# Changes to a nanobody designed against RimP

The target was ribosome maturation factor RimP from Bacteroidales.

Target sequence: MINREDMKKCAEQVLAGTGRLFLVDIEISKDNNIDITIESDKDSVTIDDCIWLSGVIGERFDRDMEDYELTVGSAGLDSPFKVPGQYAKAVGSMVEVKLKGGKKITGKLLQADEDGITLDYERLESAEGKKRKIRTEVTEKFGFETVNSVKYHISFE

Starting nanobody sequence: QVQLQESGGGLVQAGGSLRLSCAASGRTSSIYVYGWFRQAPGKEREFVAAILTVGDSKYDADSVKGRFAISRDNAKNTVYLQMNSLKPEDTAVYYCAAEAVSPSEDEPGDPAYWGQGTQVTVSS

The two are predicted to dock like this:
């Protein structure tokens, strides 16, 4: 059977050599259907990138020895971030943050590091002496221990 | 306010190509994503492609992957949809859309803006 960790290490090594592509996920089904998800840190993943990686994987994991189907693609726009490279790429973009406990916050991702994310967002707050609420801009850091998921904010209502 | 105007639609033979344009005006600096949608008669509006204004990350619906390409010219505030290998099933009104950060109104959420649409008809 295809060893997931061997293929993952191979993909990570090969992608690191590009200086621009990184591994997001690798999934192997019971039927040896392999889905590799990649991203680019500066631009978009191209069809040529996917064909190239498929070729490299196919050379190192011979289908004559073990049959499998390989699909290489980019992460979907509505998928939660899984790896640090996706957070780094999303700096400056609008994101949805789901906190542990179920609260959702939408705002601009200002920074991401090993400890968490910094978000710029608006909160409705009561103004002193006024009947209506106002939007107050808040900059707040959330440790990853408080965050359930982060993804791009896209709704097109 | 943001206004979007599509152009480039028309009648084309199956296998042909068209390029749609969407010119944005108004508060365009607050836009964080542009999208293309389409609606065929009697069907619901469906997503076609999107492009983020930060980094120009692009996303396509599976039904058009490899055939359509979204792109953007920031200097012209214009978004494009290059449509290749067109099929009769691609016949629809194509809409440009944008989402922008709320201009600090009392309204919750970020508003979406829509163009009036441009007809694409692919003949067999």

Binding was never measured; all structures and outcomes here are computed predictions.

## Step 1: V54→A + K58→T

In the binder's CDR2, V54 lay against target G92, and K58 grazed target S44. Under these changes, predicted binding was better, and both were kept. A54 still met G92, while T58 hydrogen-bonded to target S44 and, backbone to backbone, K42. Binder Y59 gained a hydrogen bond to target Y152. The short, polar threonine may have suited this target loop better than lysine.

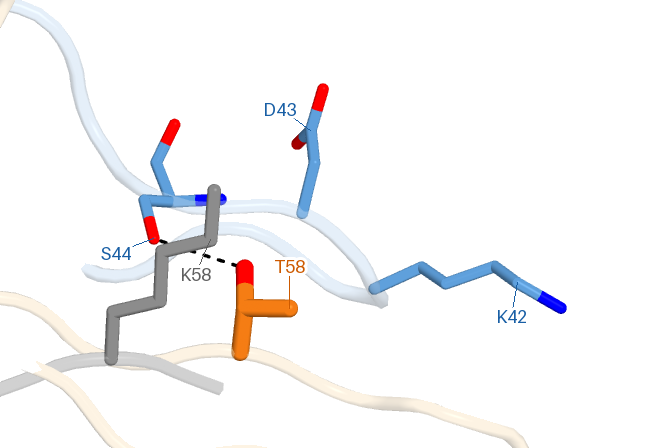
K58→T beside target K42, D43 and S44, with the old side chain gray, the new one orange and the target residues blue. Only one of the repeated predictions is pictured each time, with dashes for its possible hydrogen bonds; the text counts only contacts that most of the models share.

## Step 2: L52→R + D110→S

L52 in CDR2 rested on target Y152, and D110 in CDR3 hydrogen-bonded to target H153. The pair was predicted to strongly disfavor complex formation relative to the best design so far, and was dropped. No reliable bound structure emerged. Arginine may have put charge into a hydrophobic contact.

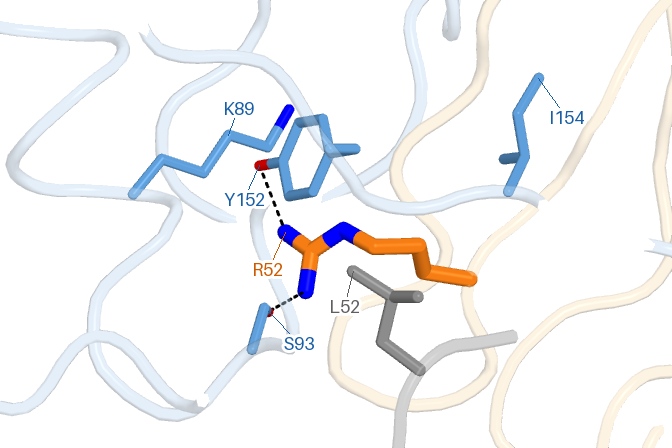
L52→R near target Y152 and I154.

## Step 3: A54→V + E107→D

Binder A54 touched target G92, and the backbone of E107 in CDR3 hydrogen-bonded to target R135. Put simply, the modelled binder stuck less tightly, so neither change was kept. V54 still met G92, but D107 only brushed R135, and binder Y59 lost its bond to target Y152. Together with step 1, this suggested that alanine fitted better, although position 54 never changed alone.

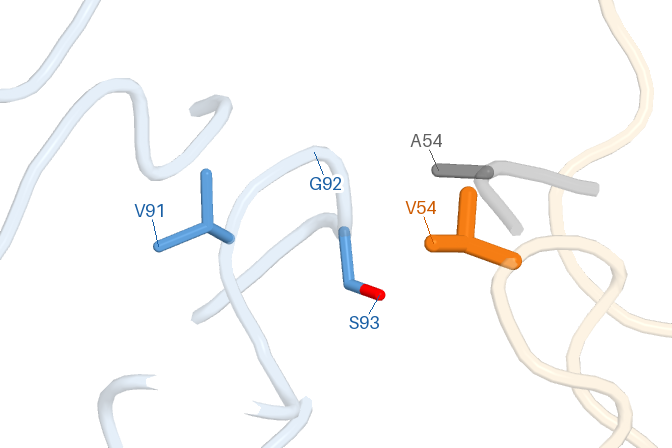
A54→V beside target V91, G92 and S93.

## Step 4: E99→H + A112→Y

In CDR3, E99 lay along target I154, S155 and F156, hydrogen-bonding to the latter two, and A112 touched target F156. With both changes present, the binder's predicted hold loosened sharply, and they were discarded. The binder could not be placed confidently, perhaps because the added rings crowded F156.

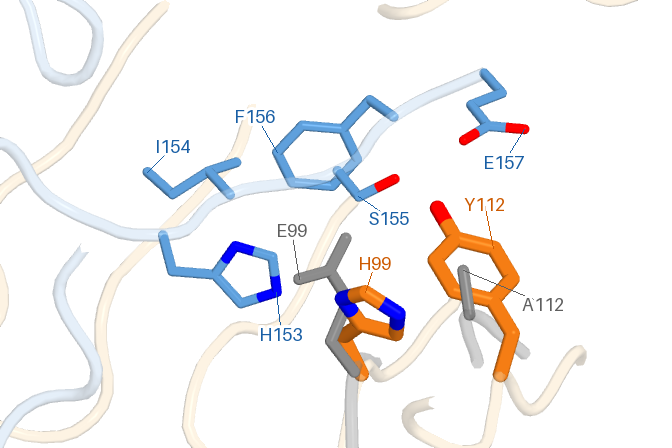
E99→H + A112→Y along target H153 to E157.

## Step 5: G55→N + E99→T + P103→D

G55 in CDR2 and P103 in CDR3 had no stable target contacts, whereas E99 held target I154 to F156. Under this combination, predicted binding was better, and it became the best design so far.

The binder shifted, and N55 hydrogen-bonded to target Y152 and the K89 backbone. T99 kept only a bond to the target S155 backbone, and D103 stayed free. Binder L52 reached target I154, and A54 reached target S93, while Y59 and D110 lost their bonds to target Y152 and H153. The new amide plausibly anchored CDR2, but its contribution was not isolated.

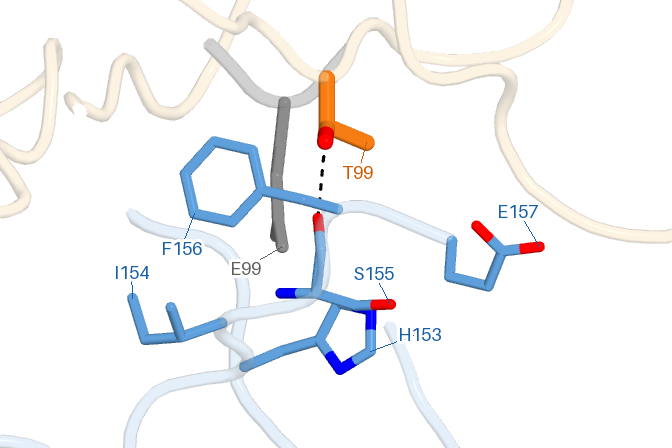
E99→T beside target I154, S155 and F156.

## Step 6: N55→E + S57→A

Binder N55 bridged target K89 and Y152, and nearby S57 skimmed both, plus target L77. The changes likely disfavored complex formation severely and were rejected. No dependable arrangement was found. Unlike asparagine, a glutamate side chain cannot donate a hydrogen bond, which may have broken the bridge.

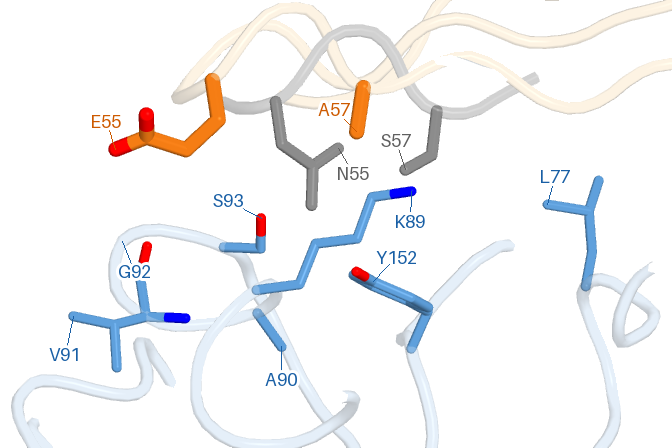
N55→E + S57→A near target L77, K89 and Y152.

## Step 7: Y32→I + N55→P

Y32 in CDR1 lay against target M94 and H153, and N55 hydrogen-bonded to target K89 and Y152. In short, the variant was predicted to stick far less tightly and was set aside. Its placement was uncertain. Losing the aromatic ring, losing the amide or constraining CDR2 with proline could each have contributed.

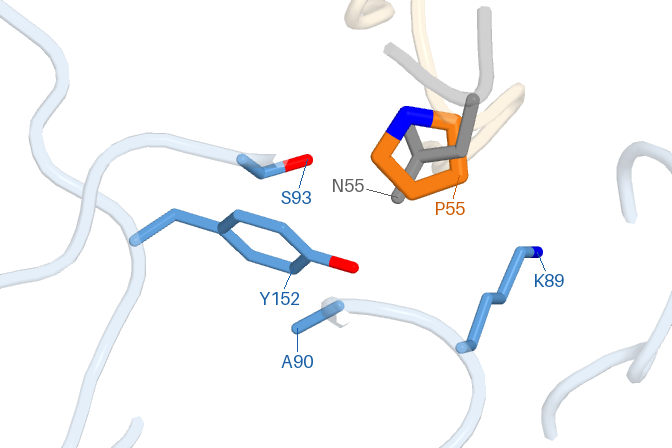
N55→P near target K89 and Y152.

## Step 8: L52→G + N55→R + D106→S

Binder L52 covered target Y152 and I154, N55 bonded to target K89 and Y152, and D106 in CDR3 had no lasting contact. With these changes, the computed hold loosened greatly, and none was retained. No trustworthy complex resulted. Glycine probably removed useful packing, while arginine may have been repelled by K89.

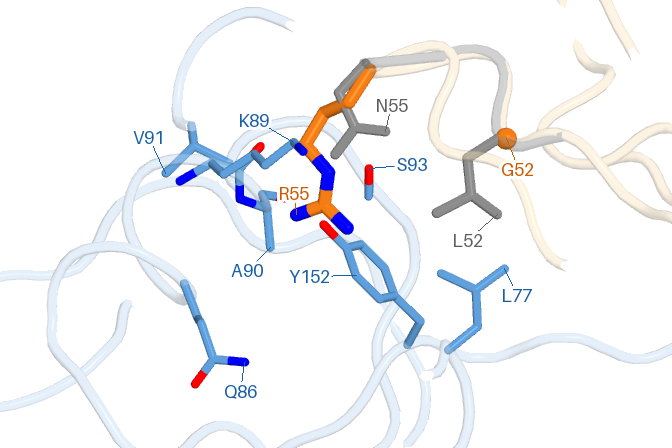
N55→R + L52→G near target K89 and Y152, with the variant laid onto the earlier design's pose.

## Step 9: L52→S + T58→A

Binder L52 sat on target Y152 and I154, while T58 now only grazed target S44 and L77. Under this pair, predicted binding was far worse, and both were dropped. S52 scarcely reached target S93 and Y152, suggesting a costly loss of hydrophobic packing. A backbone hydrogen bond from A58 to target S74 did not compensate, nor did new contacts from binder S57 and A69 to target Y152 and I47, respectively.

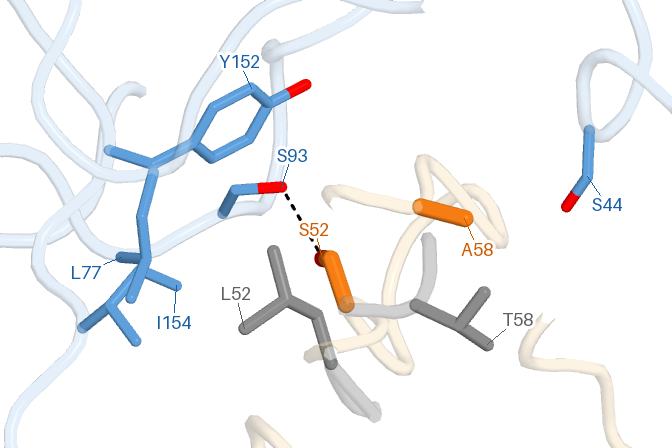
L52→S + T58→A near target S44, Y152 and I154.

## Step 10: V33→F + L52→F

V33 in CDR1 touched target F156, and L52 touched target Y152 and I154. The phenylalanines likely disfavored complex formation heavily and were not kept. Both retained those contacts, with F33 adding target I154 and F52 adding target L77, but the binder moved. The larger rings may have pushed it out of a better fit.

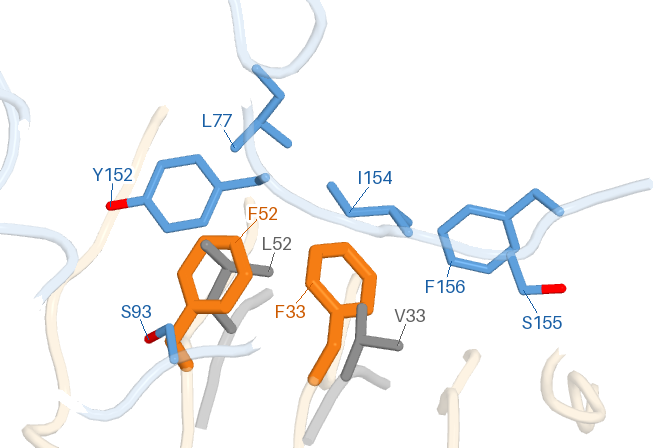
L52→F + V33→F against target L77, Y152, I154 and F156.

## Step 11: Y32→W + Y34→F

In CDR1, Y32 rested on target M94 and H153, and Y34 brushed target F156. Put simply, the modelled binder stuck about as before, and the best design so far stood. The contacts were unchanged, suggesting that other aromatic rings could serve here.

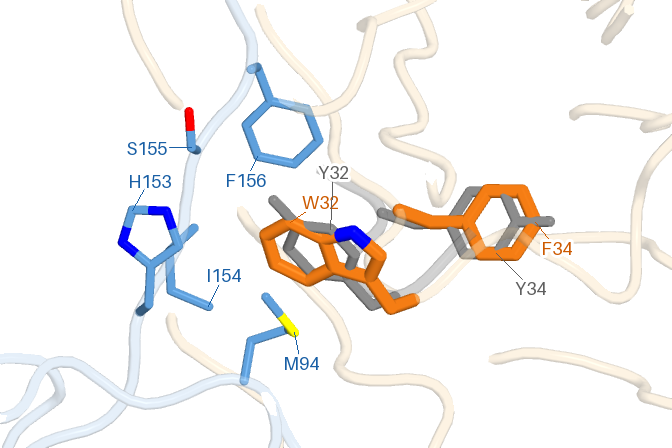
Y32→W + Y34→F near target M94, H153 and F156.

## Step 12: S57→W + E107→W

Binder S57 lightly touched target L77, K89 and Y152, and the E107 backbone bonded to target R135. With both tryptophans present, the predicted hold loosened markedly, and they were discarded. W57 packed against all three of its neighbors, but W107 made no stable contact. The binder shifted, parting its Y59 from target G76 and its W114 from target F156. The added bulk may have unseated it.

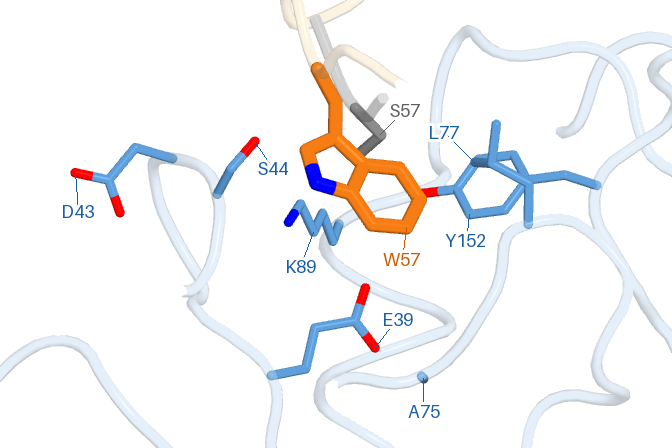
S57→W among target L77, K89 and Y152.

## Step 13: S57→L + P108→L

Binder S57 skimmed target L77, K89 and Y152, and P108 in CDR3 grazed target R135. Under the two leucines, predicted binding was better, and both were carried forward. L57 nestled against target S44, K89 and Y152, and L108 against target E122, R123, L124 and R135. Either or both may have filled loosely packed space, including along the nonpolar stems of charged side chains.

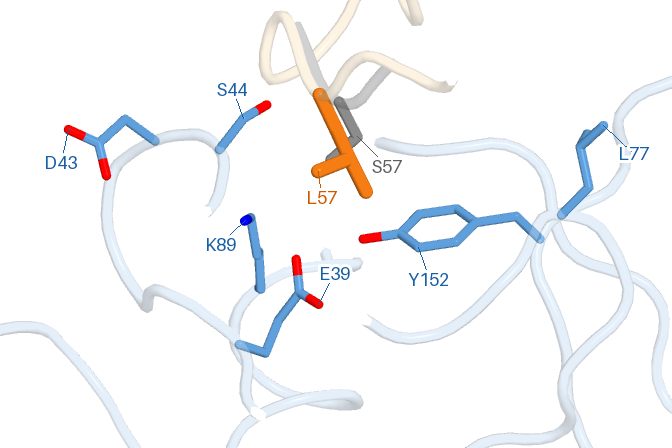
S57→L among target S44, K89 and Y152.

## Step 14: G35→A + S104→A

G35 in CDR1 barely reached target F156, and the backbone of S104 in CDR3 hydrogen-bonded to target R135. The pair likely disfavored complex formation and was rejected. A35 packed against F156, A104 kept the backbone bond, and binder N55 and S102 gained hydrogen bonds to target S93 and R135, respectively. These contacts did not explain the decline.

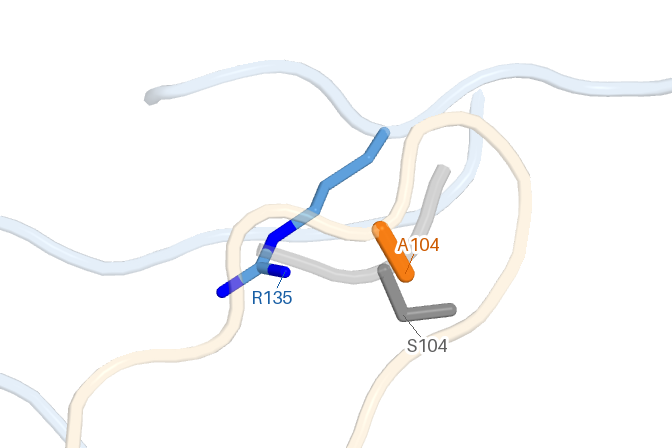
S104→A beside target R135.

## Step 15: T99→D + S102→I + D106→T

In CDR3, T99 bonded to the target S155 backbone, S102 brushed target R135, and D106 now formed a salt bridge with target R132. In short, the variant was expected to stick far less tightly and was dropped.

D99 touched S155 without bonding, I102 had no stable contact, and T106 traded the salt bridge for a backbone bond to R135. Binder S104 and E105 lost their bonds to R135, and L108 left target E122. This disruption of CDR3 apparently outweighed new contacts from binder Y32 and A54.

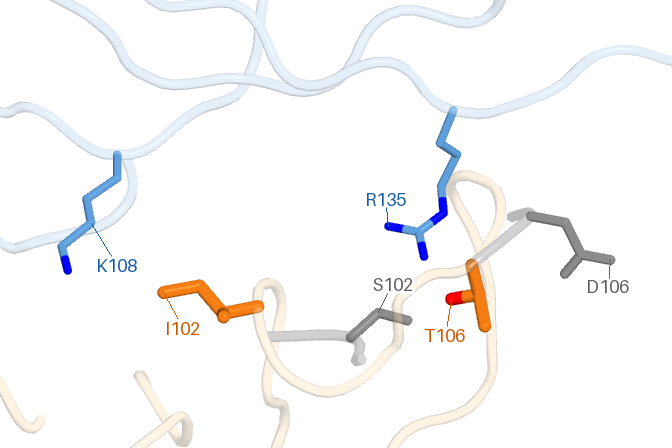
D106→T + S102→I near target K108 and R135, with the old binder laid onto the new pose.

## Step 16: Y32→V + L57→I

Binder Y32 covered target M94 and H153, hydrogen-bonding to the latter, and L57 met target S44, K89 and Y152. With these changes, the computed hold loosened greatly, and neither was kept. V32 retained only M94, and I57 only K89. The β-branched replacements probably lacked the reach or shape to span these patches.

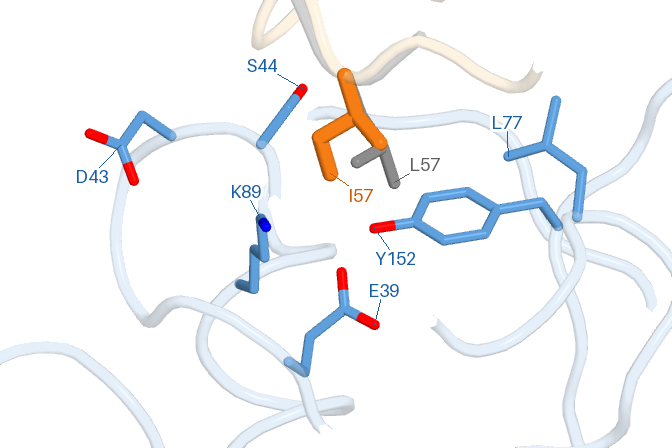
L57→I near target S44, K89 and Y152.

## Step 17: V33→A + S104→D

Binder V33 rested on target F156, and the S104 backbone bonded to target R135. Under this pair, predicted binding was worse, and it was not adopted. A33 touched target I154 instead, while D104 kept the bond. Binder A54 and T99 gained packing, but F47 lost target L77 and Y59 lost target I154. The smaller alanine may have unsettled this hydrophobic cluster, although both variants that replaced S104 fared worse.

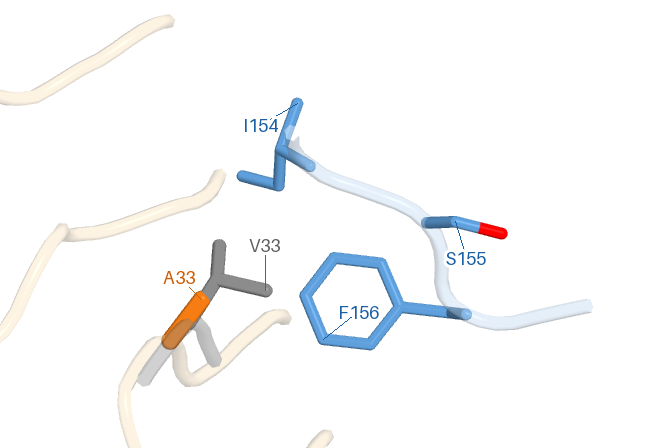
V33→A near target I154, S155 and F156.

## The resulting design

The best design overall came from step 13 and carried V54→A + G55→N + S57→L + K58→T + E99→T + P103→D + P108→L. It was predicted to bind far better than the starting nanobody, with a confidently modelled interface.

Final sequence: QVQLQESGGGLVQAGGSLRLSCAASGRTSSIYVYGWFRQAPGKEREFVAAILTANDLTYDADSVKGRFAISRDNAKNTVYLQMNSLKPEDTAVYYCAATAVSDSEDELGDPAYWGQGTQVTVSS

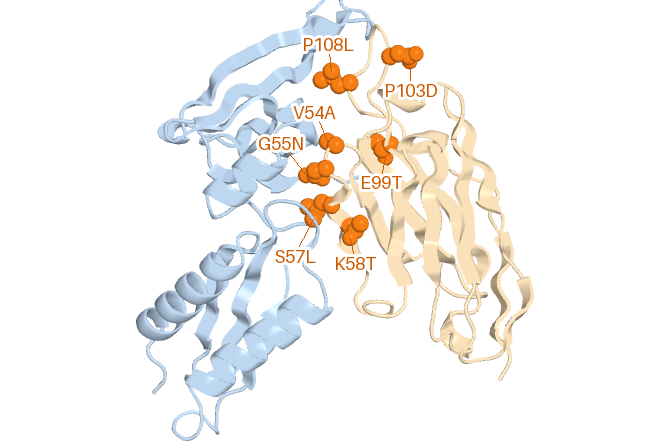
The final complex, with the target pale blue, the binder pale orange and the side chains that differ from the start as orange spheres.

## What the predictions favored against RimP

Because changes always came in groups, preferences at single positions remained inferences. The predictions favored surrounding target F156 with compact binder residues V33, A97 and A112 and the framework rings F37 and W114. They also favored an aromatic residue at binder position 32, over target M94 and H153.

In CDR2, the preferred side chains were leucines at 52 and 57 against target Y152, a small alanine at 54, an asparagine at 55 bridging target K89 and Y152, and a threonine at 58 bonding to target S44. In CDR3, the favored arrangement had T99 bonded to target S155, the backbone at 104 and 105 bonded to target R135, acidic D106 paired with target R132, and hydrophobic L108 on target E122 to L124.

The predictions argued against replacing binder L52 or N55, since every such variant fared far worse, and against combinations placing bulky rings at binder positions 33, 57, 99, 107 or 112. Extra contacts alone did not ensure better predicted binding.